# Side-chain changes in a minibinder against ribosomal RNA small subunit methyltransferase G

The target is ribosomal RNA small subunit methyltransferase G from Campylobacterales, a bacterial enzyme that methylates 16S ribosomal RNA.

Target sequence: MLEEKLAKFTELLLEWNSIHNLTGAKNAYEVEKNIEDSLYPTTFIKKPSSILDVGTGAGFPGMILAIAYEDVPVVLCEPRQKRASFLKYVAMELELSNVEVVKKRVEQYDAEPFGLISSRAVTDTKMLLDLTKHLQSAKTAFLFYKGEQVFNELEAVEQQLDFDIIEKNQRNYLYIKA

The binder is a 67-residue miniprotein, starting from this sequence: DPSRIDLTKEEMVRLLRAIGAPESAIARNERIYDQMAAPGADPADLGFFKIFILEKVKRAMERAARQ

Folding the sequences together gives this model.
């Protein structure tokens, strides 16, 4: 079930990417590495009540998390038309009833707070926390997919945070607990 | 230009059937077409879907012609 849906996602992304140029991933191997990267935090995070994925792009990590957590509501926030259209198509094709795609910048999106806010976007940690403030509660955790700059980004955060940084394969997963 | 793609659901079904798509895949694509064409839907979504379908059909026909 999970493996089957992930294989189908890979096929659809490569097909759409060959036509619409959605992402830099050029082959199945690169897509599979992005899937593995997206999934790895499921081994150490607390299963969330809901997920908002900010700037999900071609669906990383948010679509992958939605496939893994079929019973968790997931909102994919993606302002770019071609990417949002692809995500909507994938959610329909894979029958992902837990997925909602929102074609907005996150600061313009209004909803009840989320259990987890995730991003692999290039914007820094402080900006992500600030842009999503209206979507947070005291129970909100964060999962940010970072590189080496995560340590410098945290120096800019004024708040006292309860966080872990988990490293694997040159990725730094920043998990900020509620 | 996705807003200028002229493809009806019936034409889509004929093209998919012509390239040998399973009836279950055709039914899924009919449902997706209807959802993307629904009142209030973003018309660009339907446009990008139509482009995807037409290119998939074109590539399948090109493969068949090479045999």
């Amino acid at each position: 079930m999970l493996e089957e849906k992930l294989a189908k996602f890979t096929e659809l992304l490569l097909e759409w990417n060959s036509i619409h140029n959605l992402t830099g991933a050029k082959n199945a191997y690169e897509v599979e590495k992005n899937i593995e990267d997206s999934l790895y935090p499921t081994t150490f995070i607390k299963k969330p009540s809901s997920i908002l994925d900010v700037g999900t792009g071609a669906g990383f990590p948010g679509m992958i998390l939605a496939i893994a957590y079929e019973d968790v509501p997931v909102v994919l926030c993606e302002p770019r038309q071609k990417r949002a259209s692809f995500l909507k198509y994938v959610a329909m094709e894979l029958e992902l009833s837990n997925v909602e795609v929102v074609k907005k910048r996150v600061e313009q999106y209004d909803a009840e707070p989320f259990g987890l806010i995730s991003s692999r976007a290039v914007t820094d940690t402080k900006m992500l926390l600030d842009l999503t403030k209206h979507l947070q509660s005291a129970k909100t955790a964060f999962l940010f997919y970072k590189g080496e700059q995560v340590f410098n980004e945290l120096e800019a955060v004024e708040q006292q945070l309860d966080f872990d940084i988990i490293e694997k394969n040159q990725r730094n997963y920043l998990y900020i607990k509620a | 230009d996705p807003s200028r793609i002229d493809l009806t659901k019936e034409e889509m079904v004929r093209l998919l059937r012509a390239i040998g798509a399973p009836e279950s895949a055709i039914a899924r694509n009919e449902r997706i077409y209807d959802q993307m064409a629904a009142p209030g839907a973003d018309p660009a979504d339907l446009g990008f879907f139509k482009i995807f379908i037409l290119e998939k059909v074109k590539r399948a026909m090109e493969r068949a012609a090479r045999q």

The target's site is mostly helical. One stretch contributes L12, E15, W16, S18, I19 and H20, another contributes Q81, K82, S85, K88, Y89, M92 and E93, and loops add E95 and K103. The binder faces it with helices 2 and 3 and the loop between them.

All structures and binding effects described here are computed, not measured in a laboratory. Each design alters the running best and is compared with it.

## I51Q

With I51Q, in binder helix 3, predicted affinity is essentially unchanged. Glutamine lies against the target's H20 as isoleucine does, although binder F48 loses its backbone hydrogen bond to that histidine. The position seems to accept a polar side chain. The starting design remains the running best.

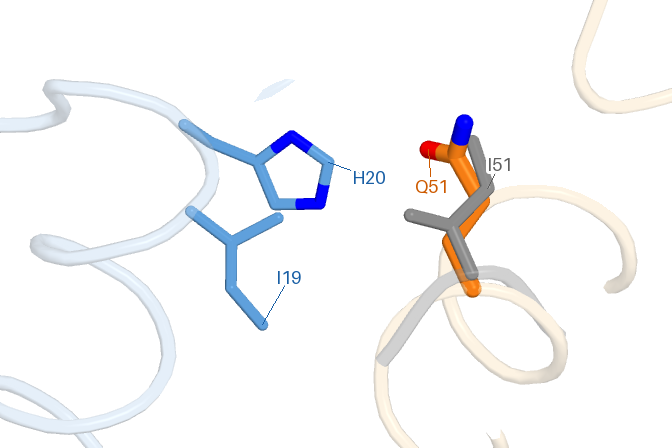
I51Q near target I19 and H20, with the old side chain in gray, the new one in orange and target residues in blue. Throughout, dashed lines are the polar contacts of just the one model drawn; the text goes by what most predictions agree on, which may be fewer bonds.

## I32M

I32M, in helix 2, scores below the running best. Both side chains touch the target's Y89, M92 and E93, so the contacts do not explain the drop. Perhaps the stiffer, branched isoleucine fits this patch better than flexible methionine. I32 stays.

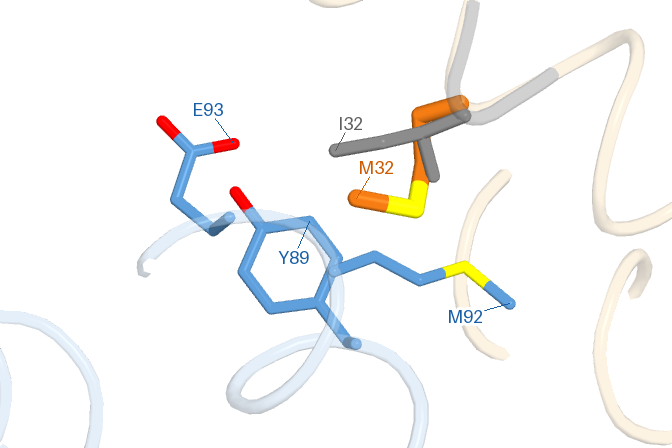
I32M with target Y89, M92 and E93.

## D45E+R59K

These two helix 3 changes come out behind in the prediction. D45 hydrogen-bonds to target Q81 and S85 and forms a salt bridge with K88. The longer glutamate keeps the bridge and a backbone hydrogen bond with S85, and reaches K103, but loses the bond to Q81. Lysine at 59 only grazes target S18 and I19, whereas arginine hydrogen-bonds to S18.

Both charges are conserved, yet each change costs a hydrogen bond, and either could be responsible. Neither is kept.

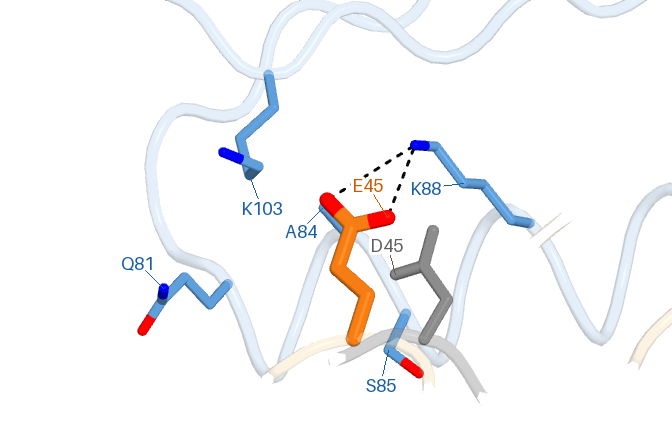
D45E with target Q81, A84, S85, K88 and K103.

## F49A+K56P

Predicted affinity decreases sharply with F49A+K56P, both in helix 3. Alanine still touches target Y89, but offers far less surface than phenylalanine. Proline gives up the salt bridge from K56 to target E15, and the hydrogen bonds from binder D42 to Q81 and binder R59 to S18 also vanish.

Proline lacks the backbone NH that a helix relies on, so distortion may add to the loss of the aromatic ring. The pair is discarded, with the share of each unknown.

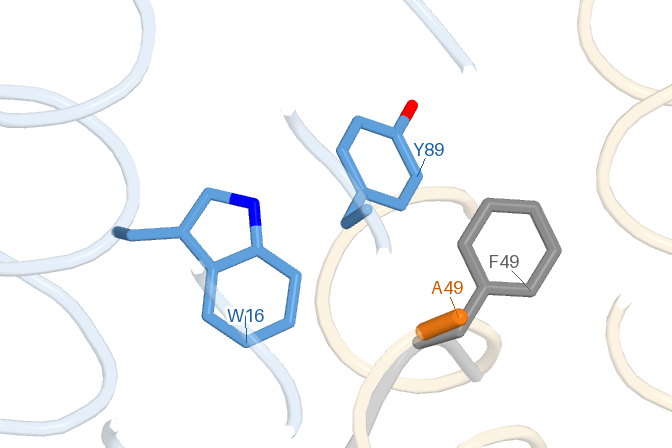
F49A with target W16 and Y89.

## F52L+R59F

The helix 3 pair F52L+R59F is inferior by the score. Leucine retains the contacts of F52 with target E15, W16 and Y89, but misses I19. Phenylalanine at 59 cannot hydrogen-bond to S18 and finds no lasting partner, and the F48 backbone bond to target H20 also goes. Reduced packing or lost hydrogen bonds could explain the result, and the running best stands.

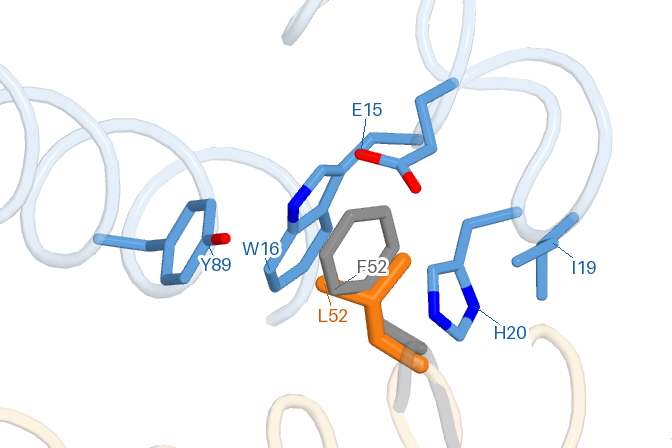
F52L with target E15, W16, I19, H20 and Y89.

## A44H

A44H, early in helix 3, scores level with the running best. Histidine rests against target Q81 just as alanine does, so the added ring finds no new partner. The change is not adopted.

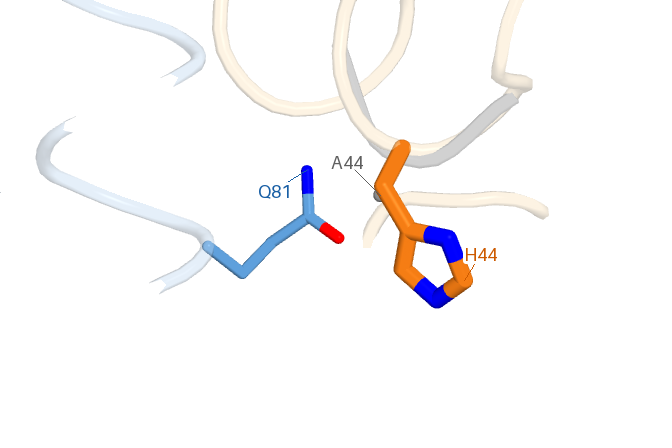
A44H with target Q81.

## N29Q

Predicted affinity increases with N29Q, in helix 2. Asparagine only brushes target Y89, while glutamine hydrogen-bonds to both Y89 and E93. One extra methylene apparently brings the same amide group within reach of them.

The gain comes even though binder F48 loses its backbone bond to H20 and binder F52 loses touch with I19. This design becomes the running best.

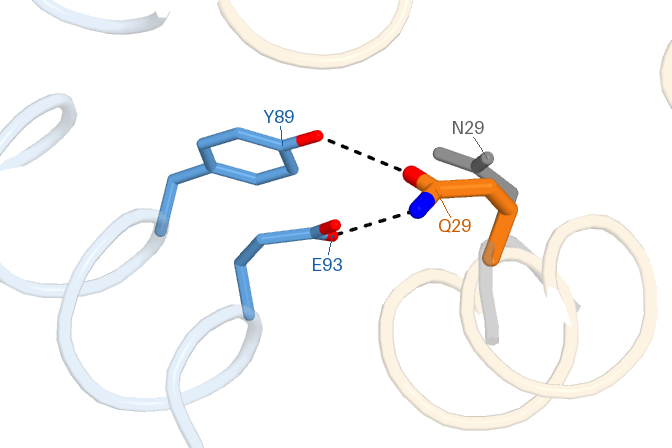
N29Q with target Y89 and E93.

## A44Q+F52Y

A44Q+F52Y, in helix 3, comes out ahead in the prediction. Glutamine at 44 simply continues the contact with target Q81. Tyrosine at 52 preserves the ring's packing against E15, W16 and Y89, and its hydroxyl allows a new hydrogen bond to E15.

That bond is a plausible source of the gain, but neither change is tested alone. Both join Q29 in the new running best.

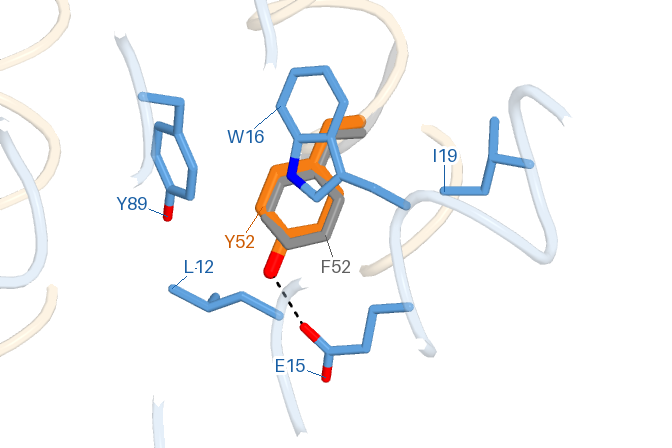
F52Y with target L12, E15, W16, I19 and Y89.

## F48Y

F48Y leaves predicted affinity about where it was. Either ring at this helix 3 position spans both stretches of the site, touching target W16, H20, Q81, K82 and S85. Unlike the hydroxyl at 52, this one makes no hydrogen bond to the target, which may be why it adds nothing. F48 is retained.

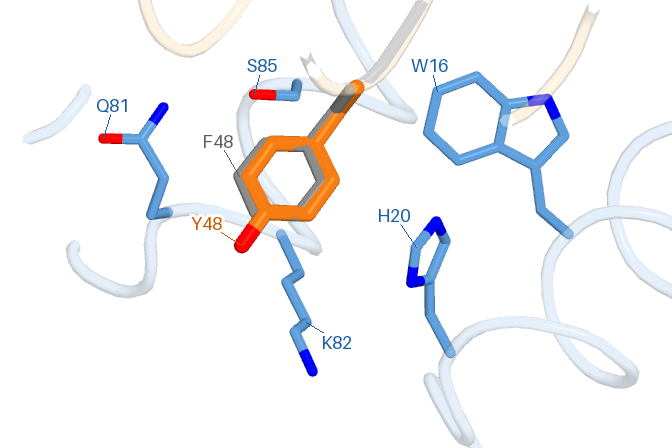
F48Y with target W16, H20, Q81, K82 and S85.

## Q44W+E55D

By the score, Q44W+E55D ties with the running best. In helix 3, the bulky tryptophan still touches only target Q81, and the shorter aspartate still meets I19. Hydrogen bonds from binder D45 to Q81 and binder R59 to S18 disappear without an evident net cost. Neither change is carried forward.

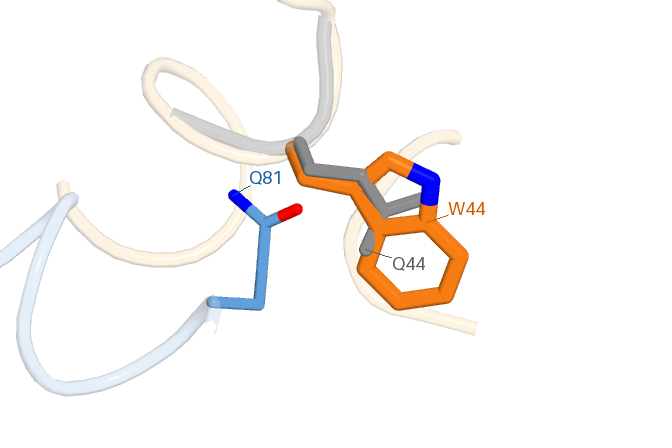
Q44W with target Q81.

## R28D

The helix 2 charge reversal R28D scores about the same as the running best. R28 forms a salt bridge with target E93 in the starting design, but by now merely lies against it. Aspartate puts a negative charge near that glutamate, which would normally be unfavorable. Meanwhile, binder R31 gains a hydrogen bond to the backbone of target M92 and a contact with E95, possibly compensating. R28 stays.

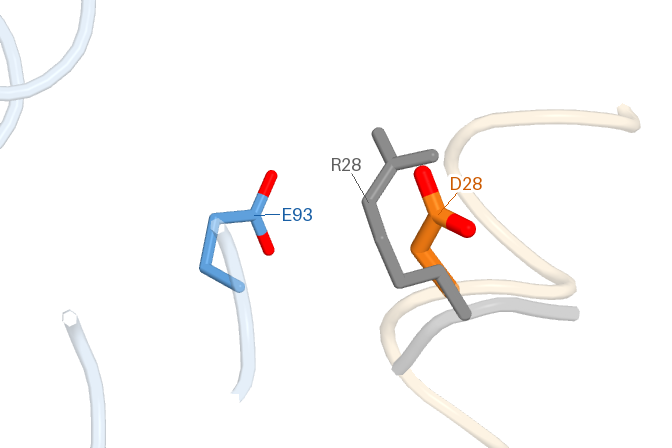
R28D with target E93.

## D45L

On its own, D45L decreases predicted affinity. Leucine still sits against target S85 and K88, but cannot make aspartate's hydrogen bonds to Q81 and S85 or its salt bridge with K88. Binder M36 also loses contact with K88. Leucine's packing apparently fails to repay these losses, so D45 is kept.

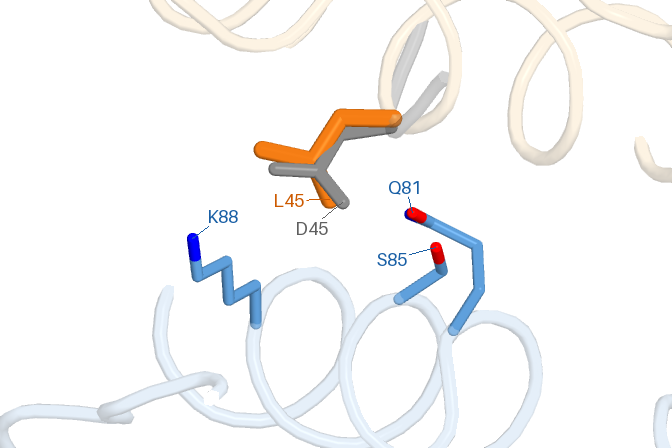
D45L with target Q81, S85 and K88.

## R31E

R31E, in helix 2, makes no clear difference to predicted affinity. Arginine only skims target E95, and glutamate has no persistent contact, while binder R28 shifts from E93 to E95. There seems to be little here to lose, and the running best is unchanged.

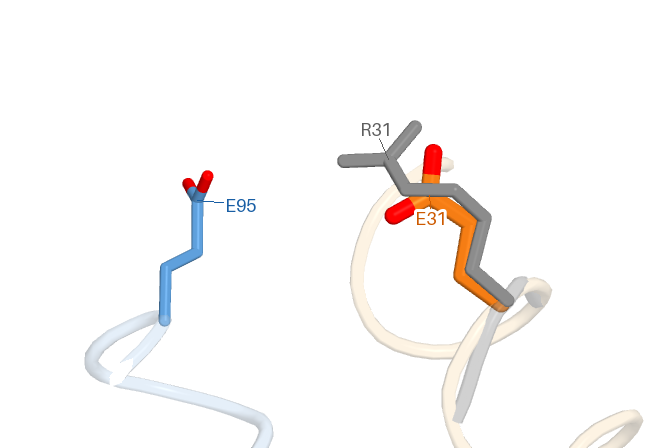
R31E with target E95.

## Q44M+D45F

Q44M+D45F comes out even in the prediction. Methionine maintains the contact with target Q81. Phenylalanine, like leucine, gives up the polar bonds of D45, but it touches target A84 as well as S85 and K88.

The broader ring may recover through packing what leucine cannot, although methionine could also contribute. Aspartate is therefore not the only workable residue at 45, but the pair is not adopted.

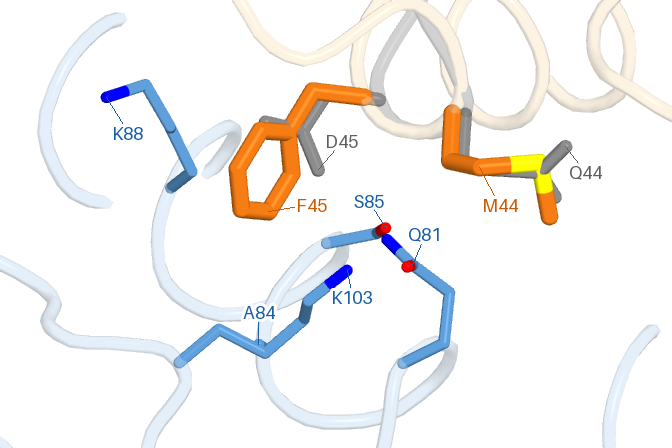
Q44M+D45F with target Q81, A84, S85, K88 and K103.

## R28Y+Q35L

This helix 2 pair scores below the running best. Tyrosine leaves target E93 and makes only glancing contact with E95, while leucine lies against M92 as glutamine does. Since aspartate is tolerated at 28, losing arginine is an unconvincing explanation by itself. Tyrosine's bulk or the change at 35 may matter, but the contacts do not settle it. Both are dropped.

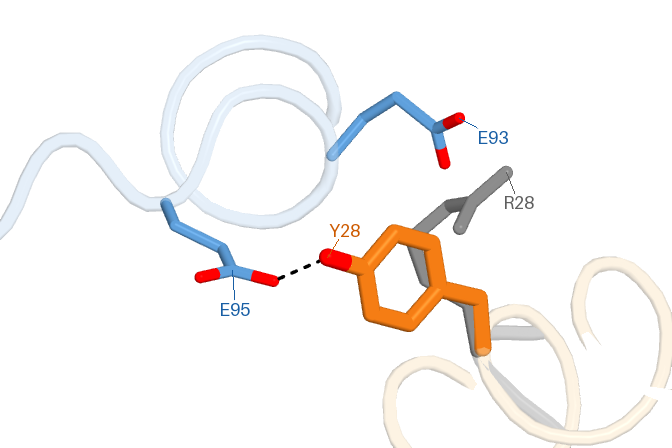
R28Y with target E93 and E95.

## R28A

With R28A, predicted affinity holds steady. Alanine hardly reaches target E93, which suggests that arginine's contact there contributes little. The running best keeps R28.

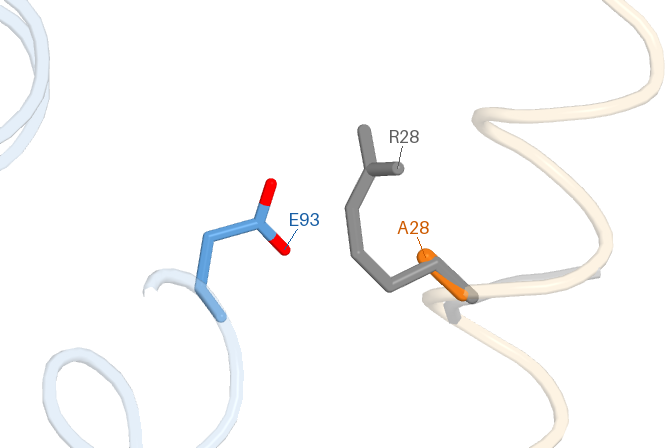
R28A with target E93.

## M36V

M36V, in helix 2, is neither superior nor inferior by the score. Methionine touches target K88, Y89 and M92, whereas the shorter valine reaches only M92, and binder D45 stops packing against S85. The contacts do not explain why these losses carry no clear penalty. M36 stays.

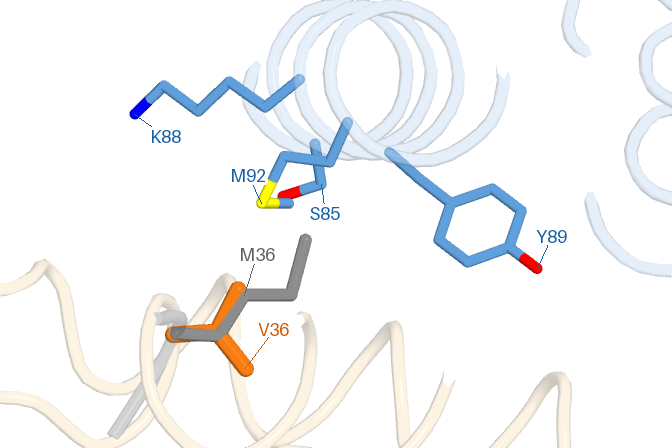
M36V with target S85, K88, Y89 and M92.

## The resulting design

The best design overall carries N29Q+A44Q+F52Y. It scores far above the starting design, and its interface is predicted with confidence.

Final sequence: DPSRIDLTKEEMVRLLRAIGAPESAIARQERIYDQMAAPGADPQDLGFFKIYILEKVKRAMERAARQ

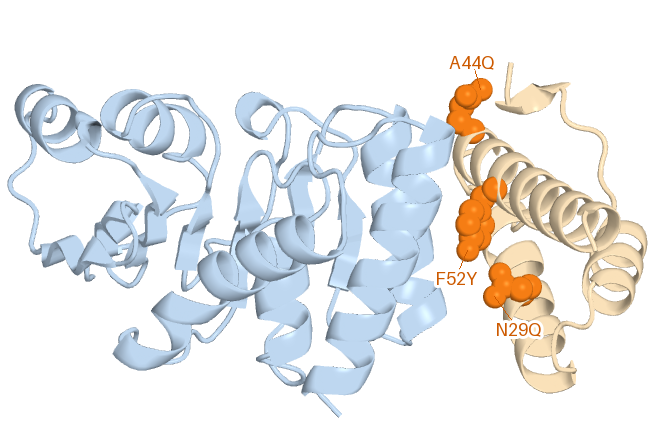
The whole final complex, with the target in pale blue, the binder in pale orange and side chains that differ from the start as orange spheres.

## What this target wants from a binder

The predictions favor a packed aromatic and hydrophobic center with well-placed hydrogen bonds. On the binder, that means isoleucine at 32 against target Y89, M92 and E93, and phenylalanine or tyrosine at 48 between the two stretches of the site. Glutamine at 29 reaches Y89 and E93, the clearest single gain. Tyrosine at 52, favored together with Q44, combines ring packing with a bond to E15.

Binder position 45 suits aspartate facing target Q81, S85 and K88, though phenylalanine holds level alongside M44. Binder F49, K56 and R59 appear worth keeping, but are replaced only in pairs. Binder D42, bonded to target Q81 and K103, is never varied. Binder positions 28, 31, 36, 44, 51 and 55 each tolerate at least one substitution.

The predictions weigh against I32M, D45L and the pairs D45E+R59K, F52L+R59F and R28Y+Q35L. Most of all, they disfavor F49A+K56P, which removes an aromatic ring while placing proline inside a binding helix.